The target is a tetratricopeptide repeat-domain-containing protein from Armillaria.

Target sequence: MENIIINEQFRMAFYFNGDWQRAEYMQYKVLETYKDKFEKNHPKILDALSYLASIYWNQGRWKEAEELQLQVLELRNKVLGEEHPDTLTAMANLTCTYQNQGRWKEAEEVGTASLGIAEQSVRRRTS

Starting nanobody, numbered sequentially along the chain: QVQLQESGGGLVQAGGSLRLSCAASGNPFSFNAMGWYRQAPGKEREFVAAIIGNSITYYADSVKGRFTISRDNAKNTVYLQMNSLKPEDTAVYYCASGFGDYWGQGTQVTVSS

The predicted pose of the binder on its target:
Amino acid sequence: MENIIINEQFRMAFYFNGDWQRAEYMQYKVLETYKDKFEKNHPKILDALSYLASIYWNQGRWKEAEELQLQVLELRNKVLGEEHPDTLTAMANLTCTYQNQGRWKEAEEVGTASLGIAEQSVRRRTS
Amino acid sequence: QVQLQESGGGLVQAGGSLRLSCAASGNPFSFNAMGWYRQAPGKEREFVAAIIGNSITYYADSVKGRFTISRDNAKNTVYLQMNSLKPEDTAVYYCASGFGDYWGQGTQVTVSS
Repeated sequence: MENIIINEQFRMAFYFNGDWQRAEYMQYKVLETYKDKFEKNHPKILDALSYLASIYWNQGRWKEAEELQLQVLELRNKVLGEEHPDTLTAMANLTCTYQNQGRWKEAEEVGTASLGIAEQSVRRRTS
Repeated sequence: QVQLQESGGGLVQAGGSLRLSCAASGNPFSFNAMGWYRQAPGKEREFVAAIIGNSITYYADSVKGRFTISRDNAKNTVYLQMNSLKPEDTAVYYCASGFGDYWGQGTQVTVSS
């Protein structure tokens, strides 16, 4: 059996129970395994970094969350494109981090851009 | 696993109001962005409104000034206040998270003339 599946199950359980410290520990193990198996731009690595940023966010570690969220956003934009739902989710996550840091203008710029892109993407699929 | 559950739909006369609710559970990072979409009979699903965090909102032109999206983070619930309803607003309304990663089952809104 893959240790990665077990580690992800424990990370998820700790996360949903609010045990951020243990969730973080398990997420580092998940990330180490993915970095061994995949190149740095691989979607699984980007997903794992996004999950770690969420753990930092829940701990109030806004700067650490922001650093990971900027990295994830940049790489998802490059790999998946700006209209991809995962890229837009990264913009929304960064928006919430800016709000918790009191950076209201930056939050509004990124958040409004992501919602405008999402709305335009739906129009194109329906036309 | 993420679950979204809509409520508050129904039959209302033109000019009336309804408030839709969407209770969310399970996904800690998909709830940063929440939205409402709708699908009328024989038509494709269309964007209605979205919110990021507590205050960043975006509306389709067809609903601006009539609909208001809001959220209660303590309850993990998103609302759509629909005022001045028109027959054209008749549709199944869907709650979505993460820009369409997860969808609720939908709630019917019917606006009679």

All structures and binding outcomes described here were predicted by computation, and none was measured in an experiment.

## Step 1: N27P

Asn27, in the binder's CDR1, only grazed Phe16 of the target. Replacing it with proline left predicted affinity essentially unchanged, and the starting design remained the baseline. The proline ring did pack against Phe16, but this small nonpolar contact apparently added little.

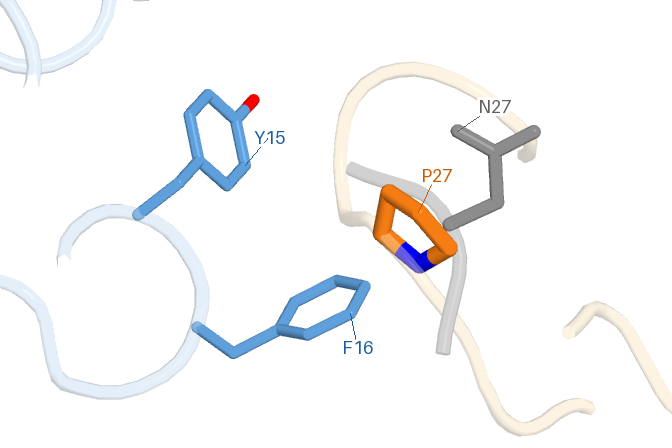
N27P beside target Tyr15 and Phe16, with the old side chain in gray, the new one in orange and target residues in blue. These views use one predicted model apiece and draw its polar contacts as dashes; the discussion ignores those that don't recur across predictions.

## Step 2: N32R

In CDR1, Asn32 lay against target Ala92, Asn93 and Cys96 and formed a hydrogen bond with Asn93. The arginine variant was predicted to bind about as tightly and was not retained. Arg32 kept that bond, added another to target Ser54 and reached Trp57, while giving up Ala92. The cost of ordering a long, flexible side chain may have offset the new contacts.

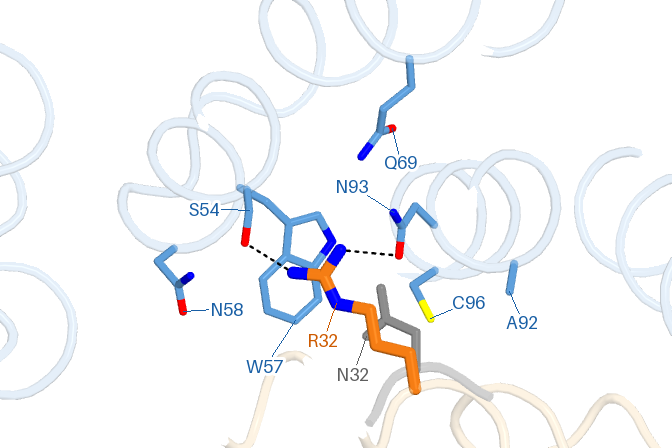
N32R with target Ser54, Trp57, Ala92, Asn93 and Cys96.

## Step 3: I52L

Ile52 in CDR2 rested on a largely nonpolar helical surface formed by target Ala92, Thr95, Gly111 and Leu115. With leucine in its place, predicted affinity fell sharply, and the mutation was discarded. No reliable binding arrangement emerged. Since the two residues are isomers, shape is the likely explanation: isoleucine branches beside the backbone, whereas leucine branches one carbon further out.

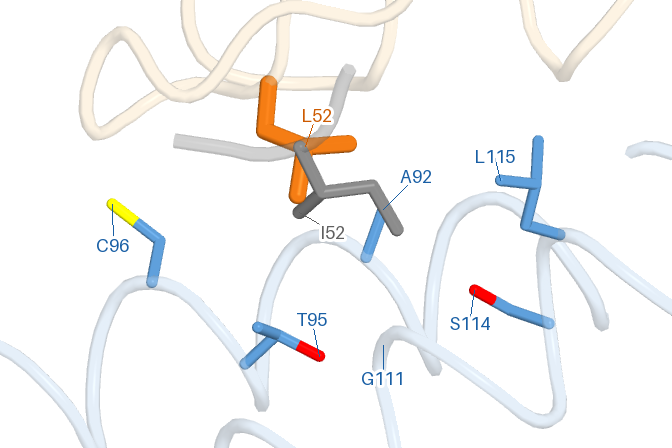
I52L among target Ala92, Thr95, Gly111 and Leu115.

## Step 4: F29Q/G53Y/I56S

Before these mutations, Phe29 in CDR1 packed against target Tyr51 and Ser54. In CDR2, Gly53 skimmed target Cys96 and Gln99, and Ile56 covered Ala107 and Gly111. The triple variant was predicted to bind far more weakly and was set aside. It could not be placed on the target with confidence. Two hydrophobic side chains had become polar and a glycine had become bulky, and any of these changes could have been responsible.

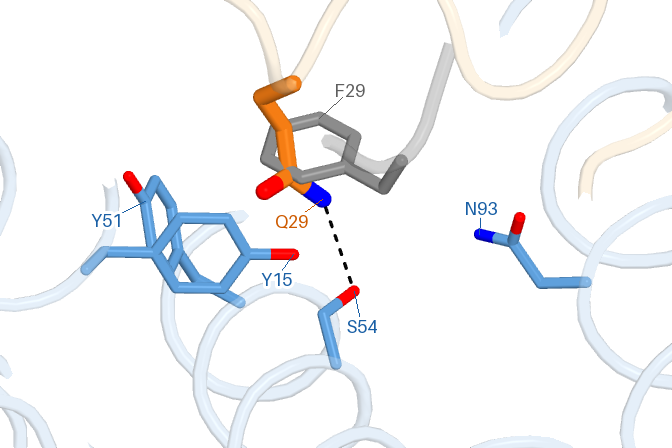
F29Q near target Tyr15, Tyr51, Ser54 and Asn93.

## Step 5: N27P/I52V/D101T

The proline substitution near target Phe16 was combined with a shortening of Ile52, on the Ala92 and Leu115 surface, and replacement of Asp101 in CDR3, which lay close to the similarly charged target Asp86. Predicted affinity was much higher, and all three mutations entered the baseline.

Pro27 made only slight contact with Phe16. Val52 retained Ala92, Thr95 and Leu115 but not Gly111, and Thr101 lightly touched Pro85 and Asp86. Elsewhere, the backbone of binder Asn54 gained a hydrogen bond to target Gln99, while binder Phe99 lost its packing on Leu115. Relief of charge repulsion and a closer fit of CDR2 are both plausible explanations. N27P had been neutral alone, but the other two mutations were not separated.

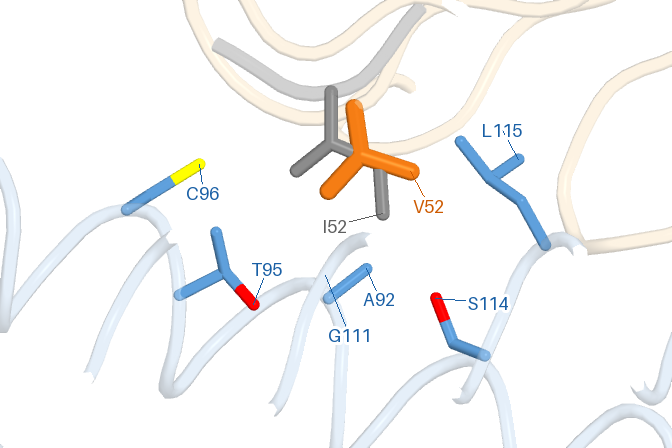
I52V with target Ala92, Thr95, Gly111 and Leu115.

## Step 6: G100K

Gly100 in CDR3 was in marginal contact with target Arg125. The predicted effect of a lysine here was strongly negative, so glycine stayed. The complex no longer had a well-defined arrangement. A positive charge near Arg125 would be expected to repel it, and the loop may also have needed the backbone freedom of glycine.

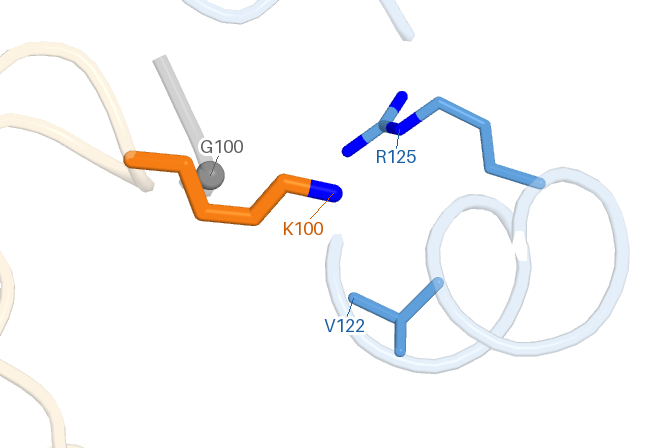
G100K near target Val122 and Arg125.

## Step 7: G98S

Another CDR3 glycine, Gly98, brushed target Pro85 and Thr89. Predicted affinity rose on substitution with serine, which was carried forward. Ser98 touched the same two residues just as lightly, so the contacts do not explain the gain. A small side chain may have steadied the loop next to binder Phe99.

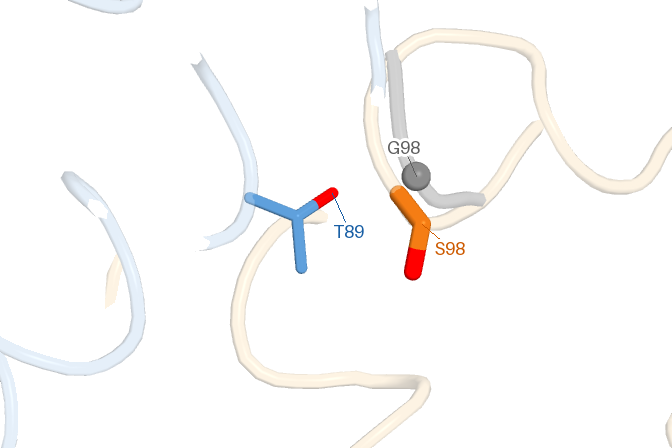
G98S beside target Thr89.

## Step 8: F29N/N32L/Y58P

In the baseline, binder Phe29 packed on target Tyr15, Tyr51 and Ser54, and Asn32 was hydrogen-bonded to target Asn93. Tyr58 in CDR2 lay across target Leu115, Gly116 and Glu119, with a hydrogen bond to the glutamate. Changing all three made predicted affinity far lower, and none was kept. No dependable pose was found. The mutations removed two aromatic rings and two hydrogen-bonding groups and put proline into a strand, so the loss cannot be assigned to one position.

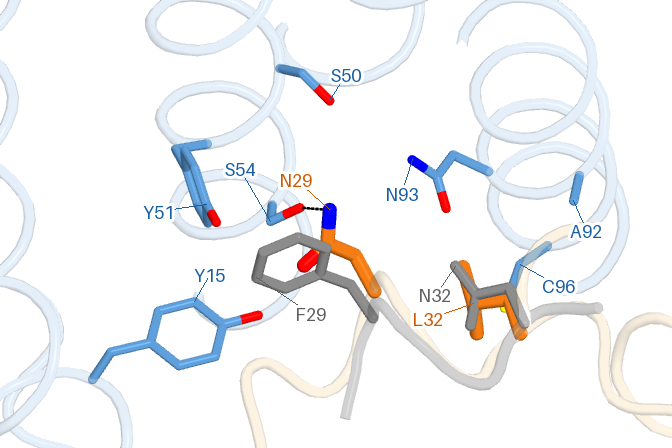
F29N and N32L with target Tyr15, Tyr51, Ser54, Ala92, Asn93 and Cys96.

## Step 9: G53Q

Binder Gly53, at the fringe of target Cys96 and Gln99, was mutated alone. Glutamine caused a large fall in predicted affinity and was rejected. The variant had no convincing binding mode, suggesting that CDR2 either had little room for a side chain here or depended on a conformation suited to glycine. The same constraint may have affected the tyrosine in step 4.

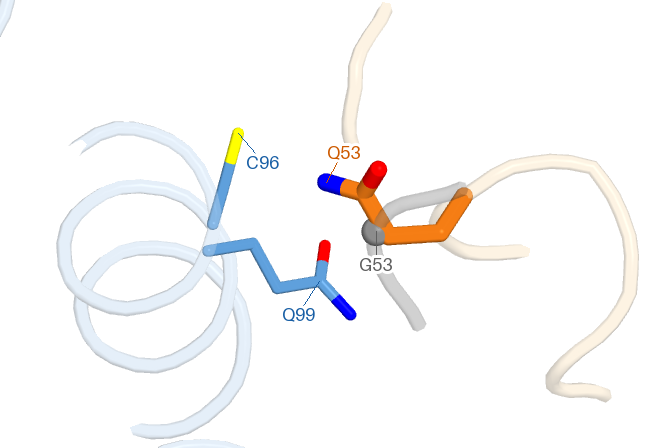
G53Q next to target Cys96 and Gln99.

## Step 10: A33Y

Ala33 in CDR1 scarcely reached target Ala92. With tyrosine, the nanobody was predicted to bind more weakly, and the baseline was unchanged. Tyr33 packed on target Leu115, but three other contacts disappeared: those of framework Tyr37 and Phe47 with target Val122 and Glu119, respectively, and that of binder Ile56 with Ala107. The ring probably acted as a wedge between the two surfaces.

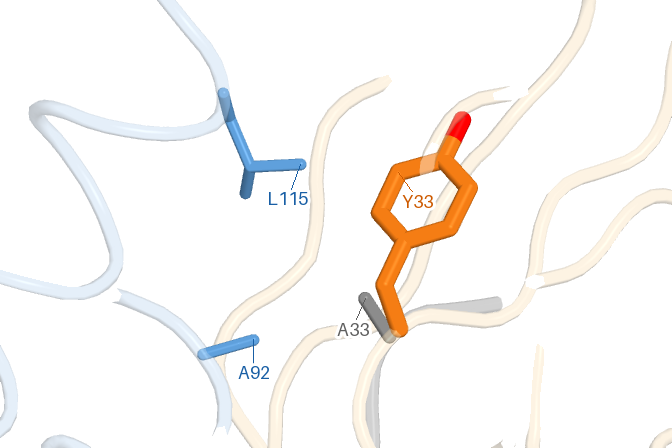
A33Y with target Ala92 and Leu115.

## Step 11: N32F/V52I/S98I

This step altered binder Asn32, the partner of target Asn93; Val52, which packed on Ala92, Thr95 and Leu115; and Ser98, which lightly met Pro85 and Thr89. The predicted effect was strongly negative, and the set was dropped. Its position on the target was uncertain. Isoleucine at 52 had been compatible with the starting complex, which casts more suspicion on the lost hydrogen bond at 32 or the added bulk at 32 and 98.

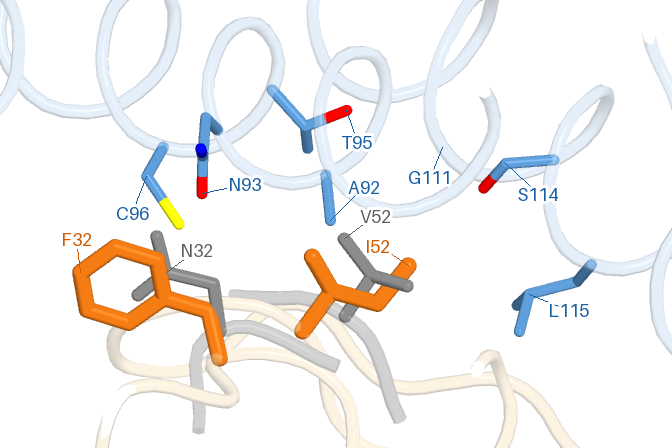
V52I and N32F among target Ala92, Asn93, Thr95, Cys96 and Leu115.

## Step 12: G26A/F29D/G53I

Gly26 in CDR1 bordered target Phe16, binder Phe29 sat against Tyr15, Tyr51 and Ser54, and binder Gly53 lay near Cys96 and Gln99. Predicted affinity fell steeply with the three substitutions, which were not adopted.

Ala26 made no consistent contact, and Asp29 only skirted target Tyr15, Ser54 and Asn93. Ile53 packed on Cys96, but binder Asn54 lost its backbone hydrogen bond to Gln99, and Ile56 left Ala107. A carboxylate is a poor substitute for a ring among tyrosines, and CDR2 may have been displaced, although neither effect was isolated.

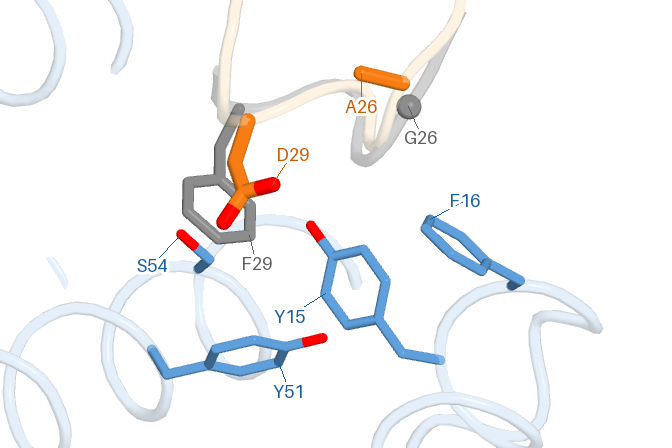
F29D and G26A with target Tyr15, Phe16, Tyr51 and Ser54.

## Step 13: Y58K

Binder Tyr58, which covered target Leu115 and Gly116 and was hydrogen-bonded to Glu119, was exchanged for lysine. This variant was predicted to bind more tightly and became the baseline. Lys58 still packed on Leu115 and Glu119 and formed a salt bridge with the latter. The charge pair presumably outweighed the loss of its own contact with Gly116 and of binder Phe47's contact with Glu119. Lysine suits such a site because its hydrocarbon stem can lie on a leucine while its tip meets an acid.

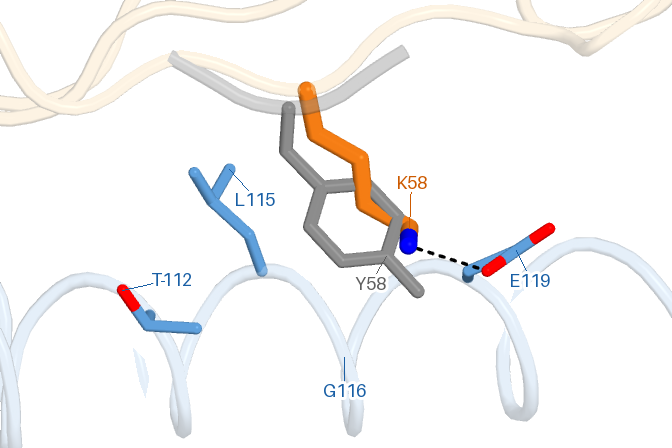
Y58K with target Leu115, Gly116 and Glu119.

## Step 14: S55H

Ser55 in CDR2 had only a glancing contact with target Gln99. Histidine made no appreciable difference to predicted affinity, and serine was retained. His55 was equally peripheral, suggesting that the side chain pointed mostly into solvent.

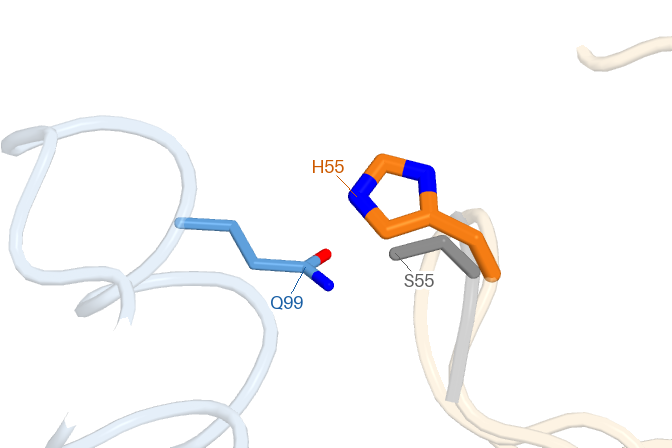
S55H beside target Gln99.

## Step 15: N32S/S55E/I56R

Binder Asn32, bonded to target Asn93, and Ser55, near Gln99, were mutated together with Ile56, which then packed on target Ala107, Glu108 and Gly111. Predicted affinity was lower, so the baseline stood.

Arg56 kept those contacts and added a salt bridge with Glu108 and a hydrogen bond to Gln99. Ser32 preserved the bond to Asn93 but no longer packed on Cys96, Glu55 had no stable partner, and binder Phe29 lost target Tyr15. Looser CDR1 packing, or an acid placed in the vicinity of Glu108, may have outweighed the new polar contacts. The effect of Arg56 alone remained unknown.

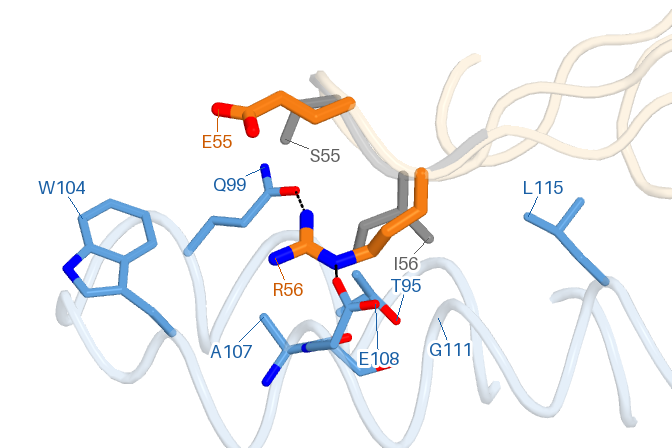
I56R and S55E near target Gln99, Ala107, Glu108 and Gly111.

## Step 16: F99W

Phe99 in CDR3 nestled among target Pro85, Leu88, Thr89, Ala92, Ser114 and Ala118. Enlarging it to tryptophan made predicted affinity much lower, and phenylalanine was kept. Trp99 reached Leu115 but lost Pro85, Thr89 and Ala92. In CDR1, Pro27 and Phe29 also lost their packing on target Phe16 and Tyr15, respectively. The larger ring probably fitted poorly between the helices and shifted the whole nanobody.

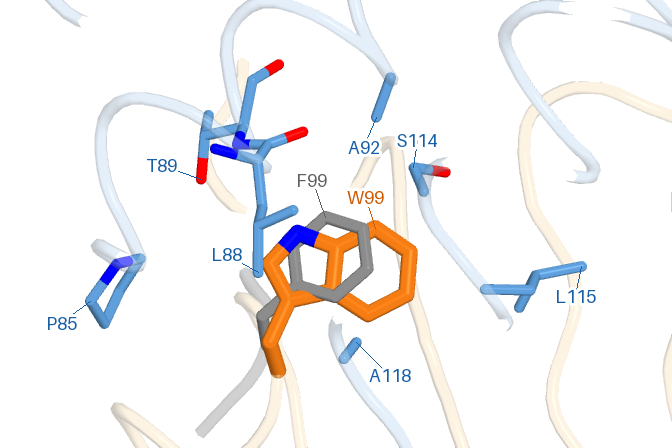
F99W among target Pro85, Leu88, Thr89, Ala92, Ser114, Leu115 and Ala118.

## The final design and the target's preferences

The best design was that of step 13, carrying N27P/I52V/Y58K/G98S/D101T. It had a confidently modelled interface and was predicted to bind far more tightly than the starting nanobody.

Final sequence: QVQLQESGGGLVQAGGSLRLSCAASGPPFSFNAMGWYRQAPGKEREFVAAIVGNSITKYADSVKGRFTISRDNAKNTVYLQMNSLKPEDTAVYYCASSFGTYWGQGTQVTVSS

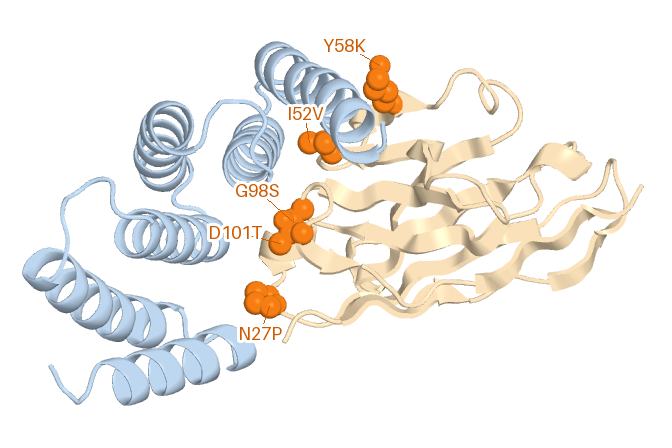
The final complex, with the target in pale blue, the binder in pale orange and side chains that differ from the start as orange spheres.

The predictions favored a close fit to the nonpolar surface around target Ala92 and Leu115, with phenylalanine at binder position 99 and a beta-branched residue at 52, valine in the best design. Binder Phe29 and the prolines at 27 and 28 covered the target's aromatic patch of Tyr15, Phe16 and Tyr51, although Phe29 was only ever replaced alongside other mutations. Ile56 and Tyr37 extended the packing to target Ala107 and Val122.

Among polar contacts, the predictions favored lysine at 58 opposite target Glu119, and were consistent with a hydrogen-bonding residue at 32 for Asn93 and a neutral one at 101 near Asp86. They preferred serine to glycine at 98 and supported keeping alanine at 33 and glycines at 53 and 100. They disfavored leucine at 52, tryptophan at 99, added bulk at 33 or 53, and lysine near target Arg125.